The target is a DUF3168 domain-containing protein from Planococcus, or possibly one domain of it. The site runs along an exposed helix, where leucines and a threonine lie among charged side chains, and extends to the end of a second helix and nearby loops.

Target sequence: MKEVEHLTTNLIPTVELQKAVYQKLSAHYTTYDLRPPNAQFPYILIGEDVTVDNLTKGDKRTTHNLTIHTFSQSTKSLESKTMNHLVKESLLNDLELSGFYVDLNKLSMMMTTKEEETDGAIHHGIIQFDITIREK

Starting binder, a helical miniprotein of 75 residues: NEEEEEFEGNLRFLKFFLAILEEEIEDIDEDDDDDRDFYEKAQEVIDLIREFFENDGDDSEYVKEVVKLVRKFEQ

Folding the sequences together gives this model.
């Protein structure tokens, strides 16, 4: 059985997308892919990646609906809105993945909800992207 | 190029932040000490951003300093 050469890669779309997203977002705020029990505000949580294969035969494309969560505890919405802006800017501009072209990248939804808690209101931002990537 | 993209990103951030601050100060409670303190500090930042765009809006190095000061206020 022939060993796979270094120049041939077996990159996984969801893994490479998550790596790139993490690198971009962690430059701005503490970022998790799995929320720890003692997470401190503010932080970003990389949420679900709902993946759909392209229906065209022979095309190695996947479309990902990626959800990003932001969490801020403050009496003002300024921090939350700033976090959401920076998530949008970071992921819509110059997102690059090893081994893939990014064919489409758009914001599909952005909203904020407020949850009342004993220690003050929590602002929860939800930002969703549709990202289509294609194997190089 | 990368320097131009960074400059444009910084300009977009300042325009966004200015808009948010202007919205936030409209909804303050004048009888609340914390809201009055927020208003005074926010107004200083608003003035800083407006003066940048009026006088130094194409200064790609100074915009970095302005963004740094604005980020300190937000944090």
């Amino acid at each position: 059985m022939k060993e796979v050469e270094h120049l041939t890669t077996n990159l996984i779309p969801t893994v490479e997308l998550q790596k790139a997203v993490y690198q971009k977002l962690s430059a701005h705020y503490t970022t998790y892919d799995l929320r720890p029990p003692n997470a401190q505000f503010p932080y970003i949580l990389i949420g679900e990646d709902v993946t759909v294969d392209n229906l065209t035969k022979g095309d190695k494309r996947t479309t990902h609906n990626l959800t990003i969560h932001t969490f801020s505890q403050s009496t003002k919405s300024l921090e939350s809105k700033t976090m959401n802006h920076l998530v949008k800017e970071s992921l819509l501009n110059d997102l690059e993945l090893s081994g893939f072209y990014v064919d489409l990248n758009k914001l599909s939804m952005m909203m904020t909800t407020k949850e009342e808690e004993t220690d003050g209101a929590i602002h929860h931002g939800i930002i969703q992207f549709d990202i289509t990537i294609r194997e190089k | 190029n990368e320097e131009e993209e960074e400059f444009e990103g910084n300009l977009r951030f300042l325009k966004f932040f200015l808009a948010i601050l202007e919205e936030e100060i409209e909804d303050i409670d004048e009888d609340d000490d914390d809201d009055r303190d927020f208003y005074e500090k926010a107004q200083e930042v608003i003035d800083l951003i407006r003066e940048f765009f009026e006088n130094d809006g194409d200064d790609s190095e100074y915009v970095k300093e302005v963004v740094k000061l604005v980020r300190k206020f937000e944090q």

All structures here are models, and every gain, loss or tie in binding is computed rather than measured.

At the start, the binder's first helix lays Phe13, Phe16, Phe17, Ile20 and Leu21 along the target helix, covering Leu78, Lys81, Thr82, His85 and Leu86 between them. From the binder's second helix, Asp35 and Phe38 meet target Lys76, while Glu74 in its third lies near target Glu79. Each variant is built on and compared with the working design, the best so far.

The first variant, F7L, F16V and E74A, is predicted to be neutral, so the starting binder remains the working design. The pose shifts, and position 16 trades target Lys81 and Thr82 for Leu86 and Glu89, keeping His85. Ala74 removes a negative charge beside target Glu79 but gives up most of the contact there. Position 7 has no lasting contact either way.

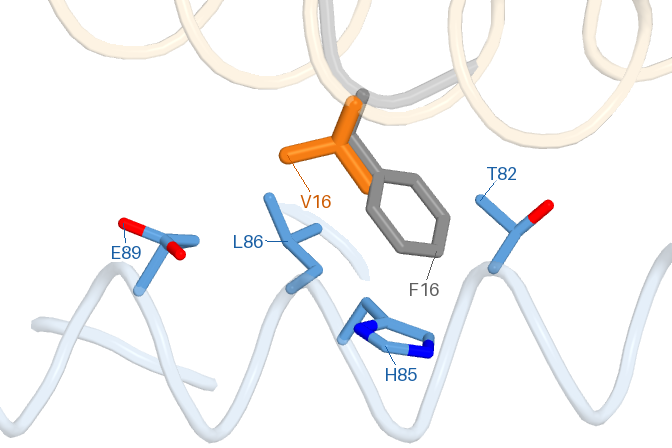
F16V near target Thr82, His85, Leu86 and Glu89, with the old binder overlaid on the new pose, the old side chain gray, the new one orange and target residues blue. In every panel, a dashed line is a polar contact in that particular model; the text follows the consensus of the predictions, so the two can differ.

Combining K15R, F16V, I20L and F38W is predicted to strengthen binding, and this becomes the working design. Val16 sits against target Thr82 and Leu86, while Leu20 leaves Leu78 to cover Lys81, Thr82 and His85, the patch Phe16 held. The smaller residue at 16 may let its neighbor move in, though no mutation is isolated. Trp38 keeps the contact with target Lys76, and Arg15 stays off the interface. Binder Arg12 switches its salt bridge from target Glu89 to Asp94.

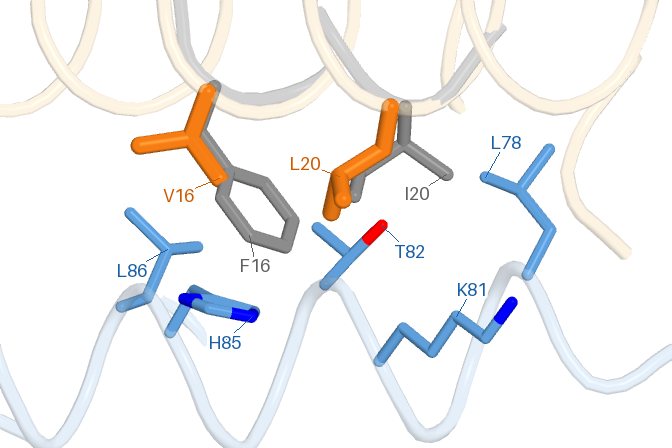
F16V and I20L by target Leu78, Lys81, Thr82, His85 and Leu86, with the old binder overlaid on the new pose.

With F13L, F17Y and L20V, predicted affinity decreases sharply. Leu13 touches target His28 instead of Thr82 and Leu86, and Val20 exchanges Thr82 for Leu78. Tyr17 keeps the partners of Phe17 but brings a hydroxyl to a largely nonpolar spot. Thinner cover over target Thr82 and Leu86 is a plausible cause.

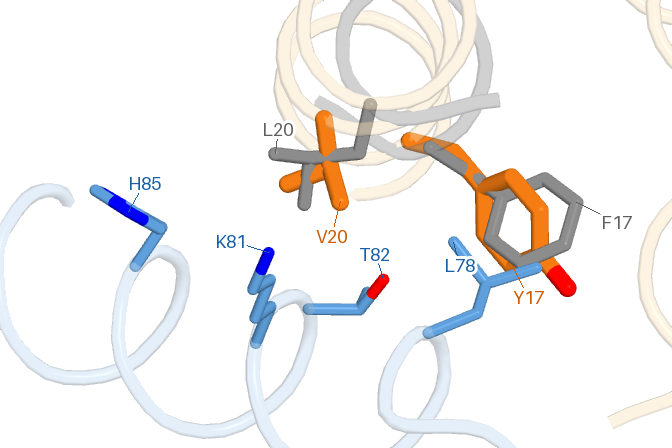
L20V and F17Y with target Leu78, Lys81, Thr82 and His85.

The variant carrying E5W, F17I, L20Y and W38Y is far inferior by the score, and it cannot be placed reliably on the target. In the working design, Glu5 hydrogen-bonds to target Gln23 and pairs with target Lys24, which tryptophan cannot reproduce. Binder Phe17 and Leu20, both against target Thr82, also change shape together, so the loss has several possible sources.

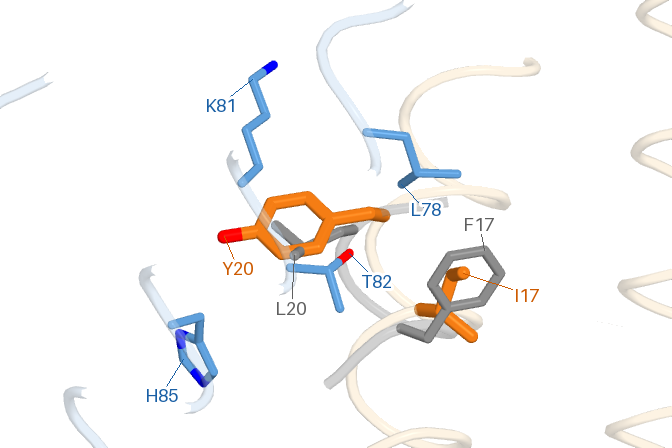
L20Y and F17I beside target Leu78, Lys81, Thr82 and His85.

E5N, F17G and L20E together are predicted to be strongly deleterious, again with no trustworthy binding mode. Glycine removes the ring that covers target Leu78 and Thr82 and tends to loosen a helix. Glutamate puts a charge where Leu20 supplies nonpolar contact, and any attraction to target Lys81 apparently fails to rescue the set.

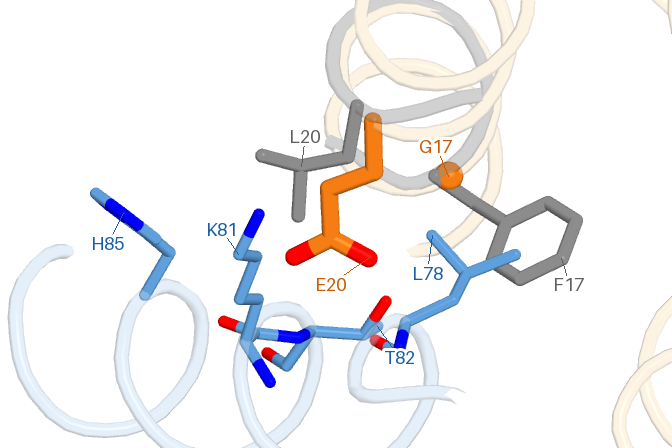
L20E and F17G, overlaid on the earlier pose, with target Leu78, Lys81, Thr82 and His85.

Introducing F17H, L21P and R71Y is predicted to weaken binding greatly, leaving the pose uncertain. Histidine is a more polar cover for target Leu78 than phenylalanine, and proline at 21 probably distorts the main binding helix. The arginine at 71, which hydrogen-bonds to the backbone of target His28, is removed as well.

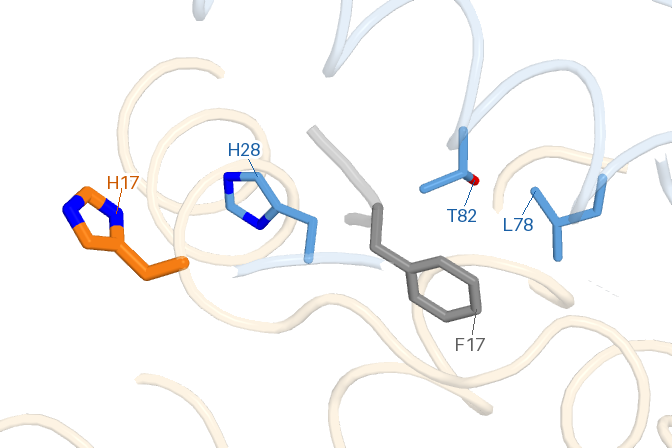
F17H, overlaid on the earlier pose, near target His28, Leu78 and Thr82.

For R12Y, L20I, E24N and R71K, predicted affinity falls steeply and no dependable complex emerges. Binder Arg12 and Glu24 had formed salt bridges with target Asp94 and Lys81, respectively, and neither replacement is charged. Position 20 returns to a β-branched side chain, and the shorter lysine may not reach the target His28 backbone. Their separate effects are unknown.

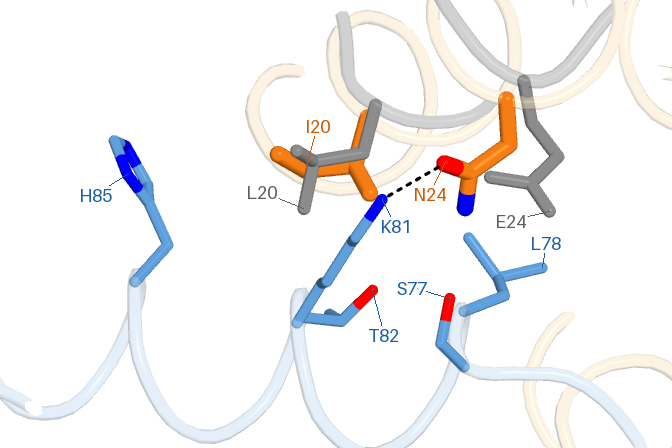
L20I and E24N with target Ser77, Leu78, Lys81, Thr82 and His85.

R12L alone is predicted to be beneficial and enters the working design. Arginine lay against target Leu86 and Glu89 and formed a salt bridge with Asp94. Leucine gives up the bridge, keeps the other contacts and adds Ser90. A compact nonpolar side chain beside target Leu86 seems to be worth more than an exposed ion pair, which competes with water.

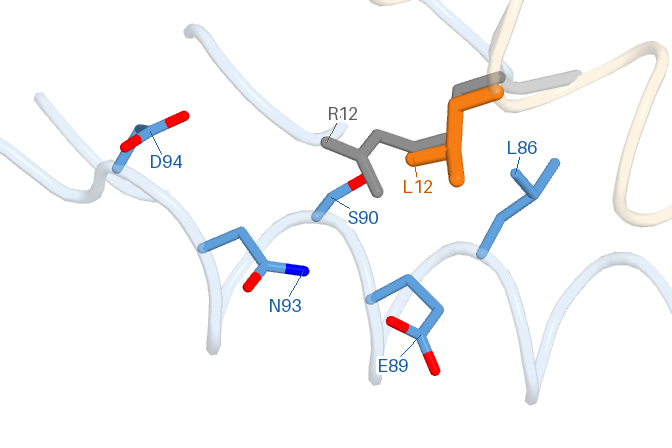
R12L among target Leu86, Glu89, Ser90, Asn93 and Asp94.

The set L12N, F13Y and E74Q scores as markedly inferior. Asn12 hydrogen-bonds to target Glu89 but loses Leu86 and Ser90, consistent with a preference for nonpolar contact here. Tyr13 keeps target Thr82 and Leu86, although its hydroxyl may be costly to bury. Gln74 relieves the like-charge pairing with target Glu79 while losing the hydrogen bond that Glu74 makes to target Tyr29.

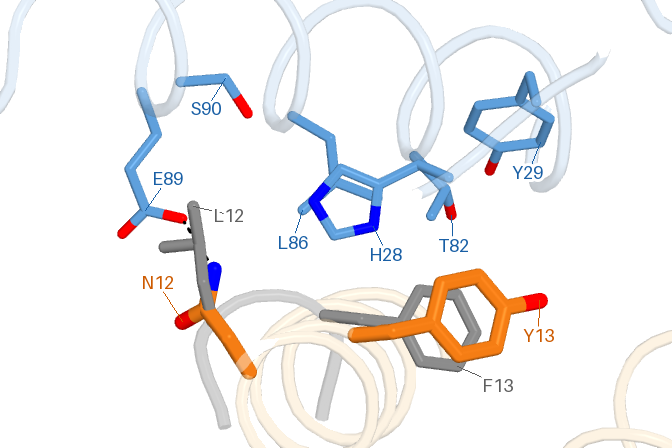
F13Y and L12N with target His28, Tyr29, Thr82, Leu86, Glu89 and Ser90.

A large predicted loss of affinity follows L12F, F13Q, V16L and L21A. Phe12 no longer reaches target Ser90, and the polar Gln13 keeps Leu86 but lets go of Thr82, as does the unchanged binder Phe17. Leu16 adds target His85, and position 21 only grazes Leu78 before and after. As with F13L, the loss coincides with removal of the ring at 13.

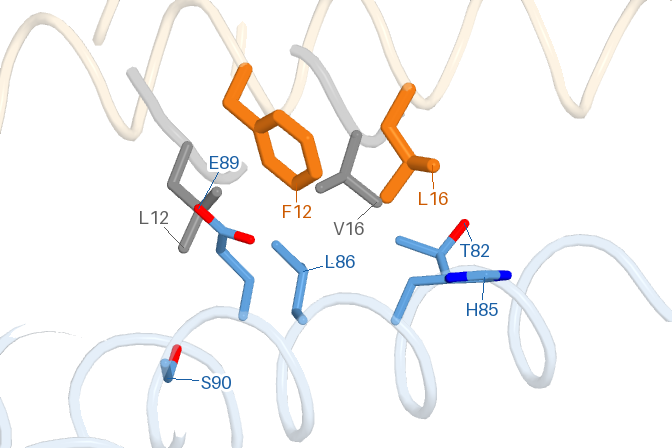
V16L and L12F against target Thr82, His85, Leu86, Glu89 and Ser90.

V16Y on its own is predicted to be strongly deleterious. Valine fits against target Thr82 and Leu86, whereas tyrosine leaves Thr82 and reaches toward Glu89, with which binder Leu12 loses contact. The likely explanation is that a large ring does not fit well between Leu12 and Leu20 of the binder.

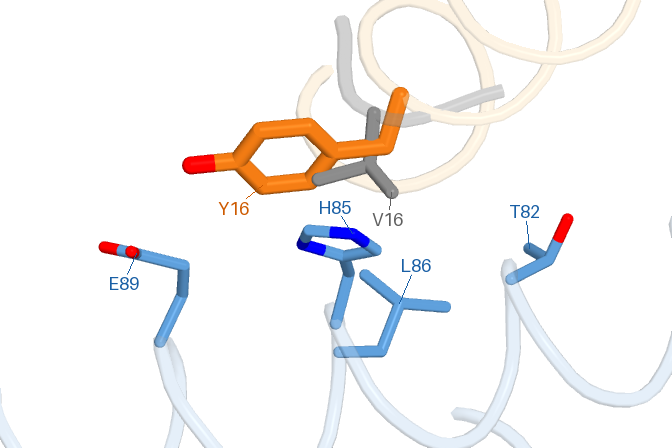
V16Y with target Thr82, His85, Leu86 and Glu89.

G9N, D35E and G57P yield a variant that is superior by the score, and all three join the working design. Gly9 only brushed target His28, while Asn9 rests against both Ala27 and His28, extending the interface. Glu35, like the aspartate before it, makes only slight contact with target Lys76, and Pro57 lies in a loop away from the target. Asn9 is the visible gain, but replacing the glycines could also steady the fold.

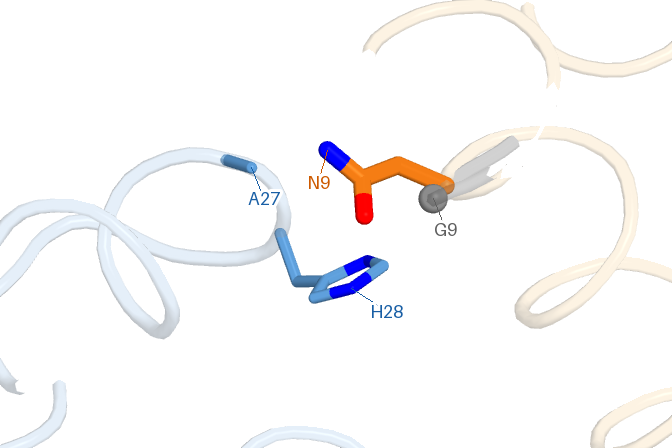
G9N next to target Ala27 and His28.

Made alone, E74A leaves predicted affinity essentially unchanged and is not adopted. Alanine removes the charge near target Glu79, but it also loses the hydrogen bond and packing with target Tyr29. These effects may roughly cancel.

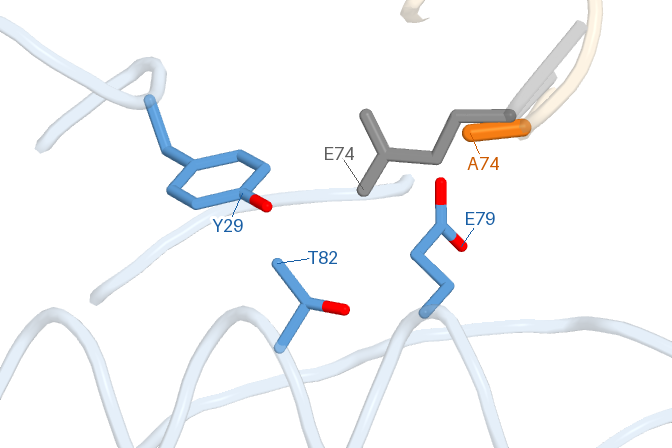
E74A near target Tyr29, Glu79 and Thr82.

D33P is predicted to be neutral, and the working design keeps its aspartate. Neither side chain at this position in the binder's second helix makes sustained contact with the target, which fits the result.

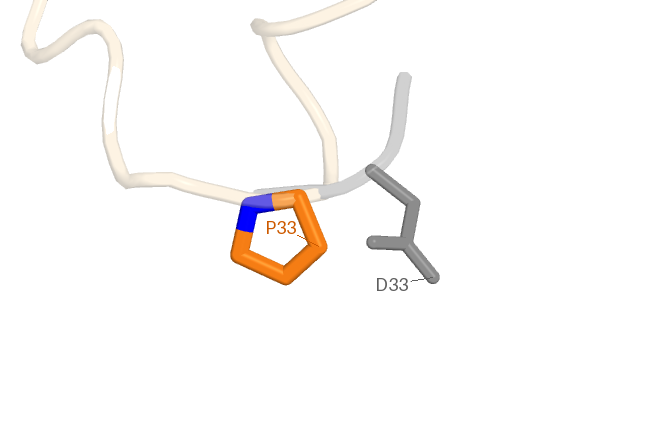
D33P, with no target residue close enough to draw.

With V16H, W38Q and R71K, the variant is far inferior by the score and has no reliable placement. Histidine brings a larger, polar ring to the spot valine fills over target Thr82 and Leu86. Glutamine removes the aromatic surface beside target Lys76, and Lys71 puts the hydrogen bond to the target His28 backbone at risk. Any of these could contribute.

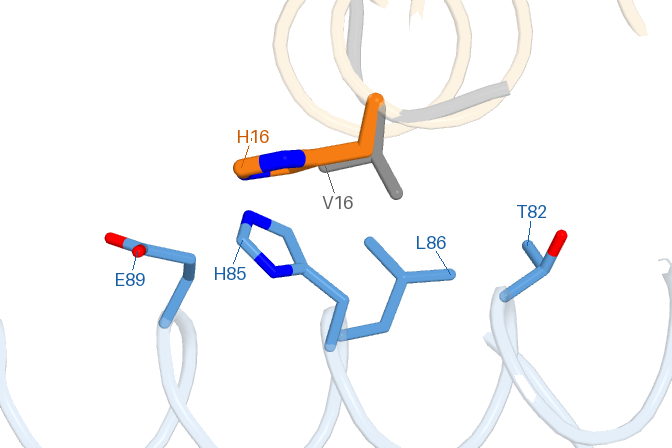
V16H, overlaid on the earlier pose, with target Thr82, His85, Leu86 and Glu89.

V16I, L21A and E24K are predicted to weaken binding severely, and the model settles on no credible pose. Isoleucine adds bulk at position 16, while alanine trims a side chain that only skims target Leu78. Lys24 puts a positive charge near target Lys76 and Lys81, so repulsion is possible. The old contacts at 21 and 24 are slight and do little to explain so large a drop.

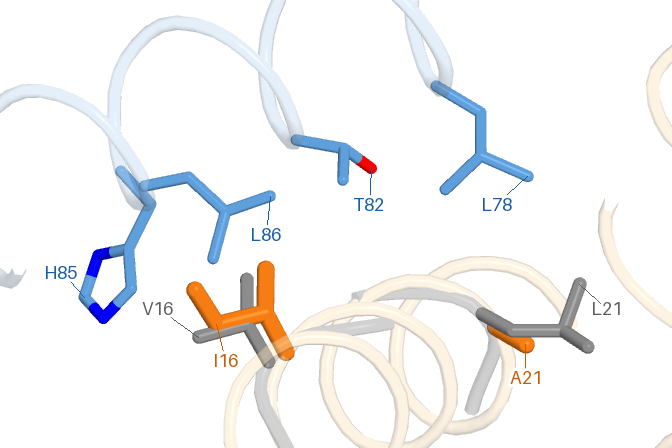
V16I and L21A, overlaid on the earlier pose, with target Leu78, Thr82, His85 and Leu86.

Predicted affinity increases with L21A, W38Y and E74A, which are carried into the working design. Ala21 now sits against target Leu78, suggesting a closer approach, and Tyr38 maintains an aromatic contact with target Lys76. Binder Ala74 touches target Glu79 without repelling it, and its backbone hydrogen-bonds to target Ser74. Since E74A alone was neutral, the gain presumably needs one or both of the other mutations. Both of those also appeared in much poorer variants, a reminder that a set's outcome says little about each member.

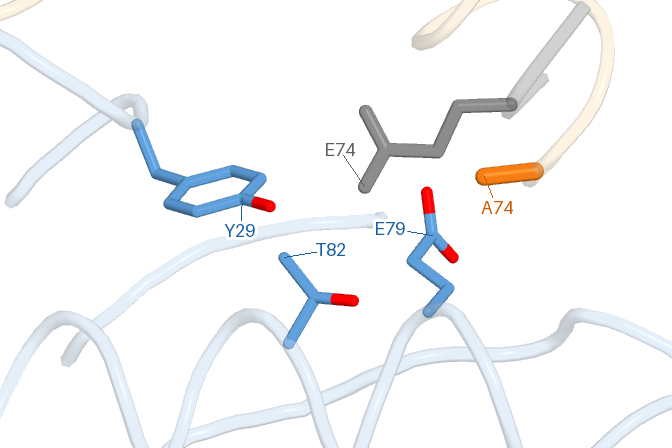
E74A with target Tyr29, Glu79 and Thr82.

This design is the best of the run, far superior to the start by the score and with a confidently predicted interface. It carries G9N, R12L, K15R, F16V, I20L, L21A, D35E, W38Y, G57P and E74A.

Final sequence: NEEEEEFENNLLFLRVFLALAEEEIEDIDEDDDDERDYYEKAQEVIDLIREFFENDPDDSEYVKEVVKLVRKFAQ

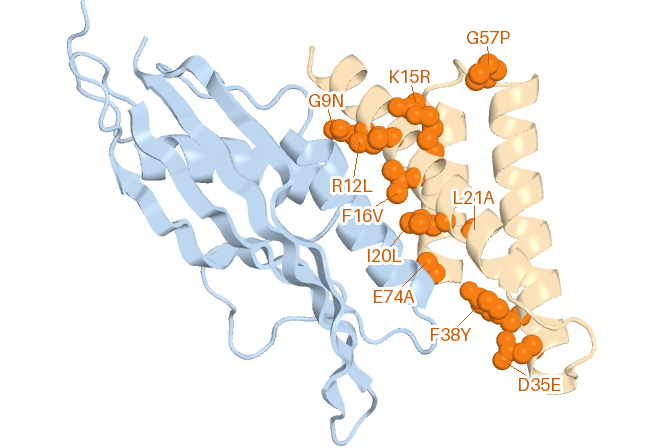
The final complex, with the target pale blue, the binder pale orange and side chains that differ from the start as orange spheres.

The predictions favor a binder helix with a continuous nonpolar face along the target helix from Leu78 to Glu89. That means leucine at binder position 12 against target Leu86 and Glu89, phenylalanines at 13 and 17 spanning Leu86, Thr82 and Leu78, a small valine at 16, and leucine at 20 over Lys81, Thr82 and His85. Alanine suffices at 21 and 74. Around the edge, the favored design sets Asn9 against target Ala27 and His28, hydrogen-bonds Arg71 to the His28 backbone, and meets target Lys76 with an aromatic residue at 38 and a salt bridge from Glu35.

The models argue against enlarging position 16, adding polar groups to the central face, replacing either of its phenylalanines, or putting glycine or proline in the middle of the binding helix. Only the preferences for leucine over arginine at 12 and valine over tyrosine at 16 rest on single mutations; the rest are inferred mainly from combinations.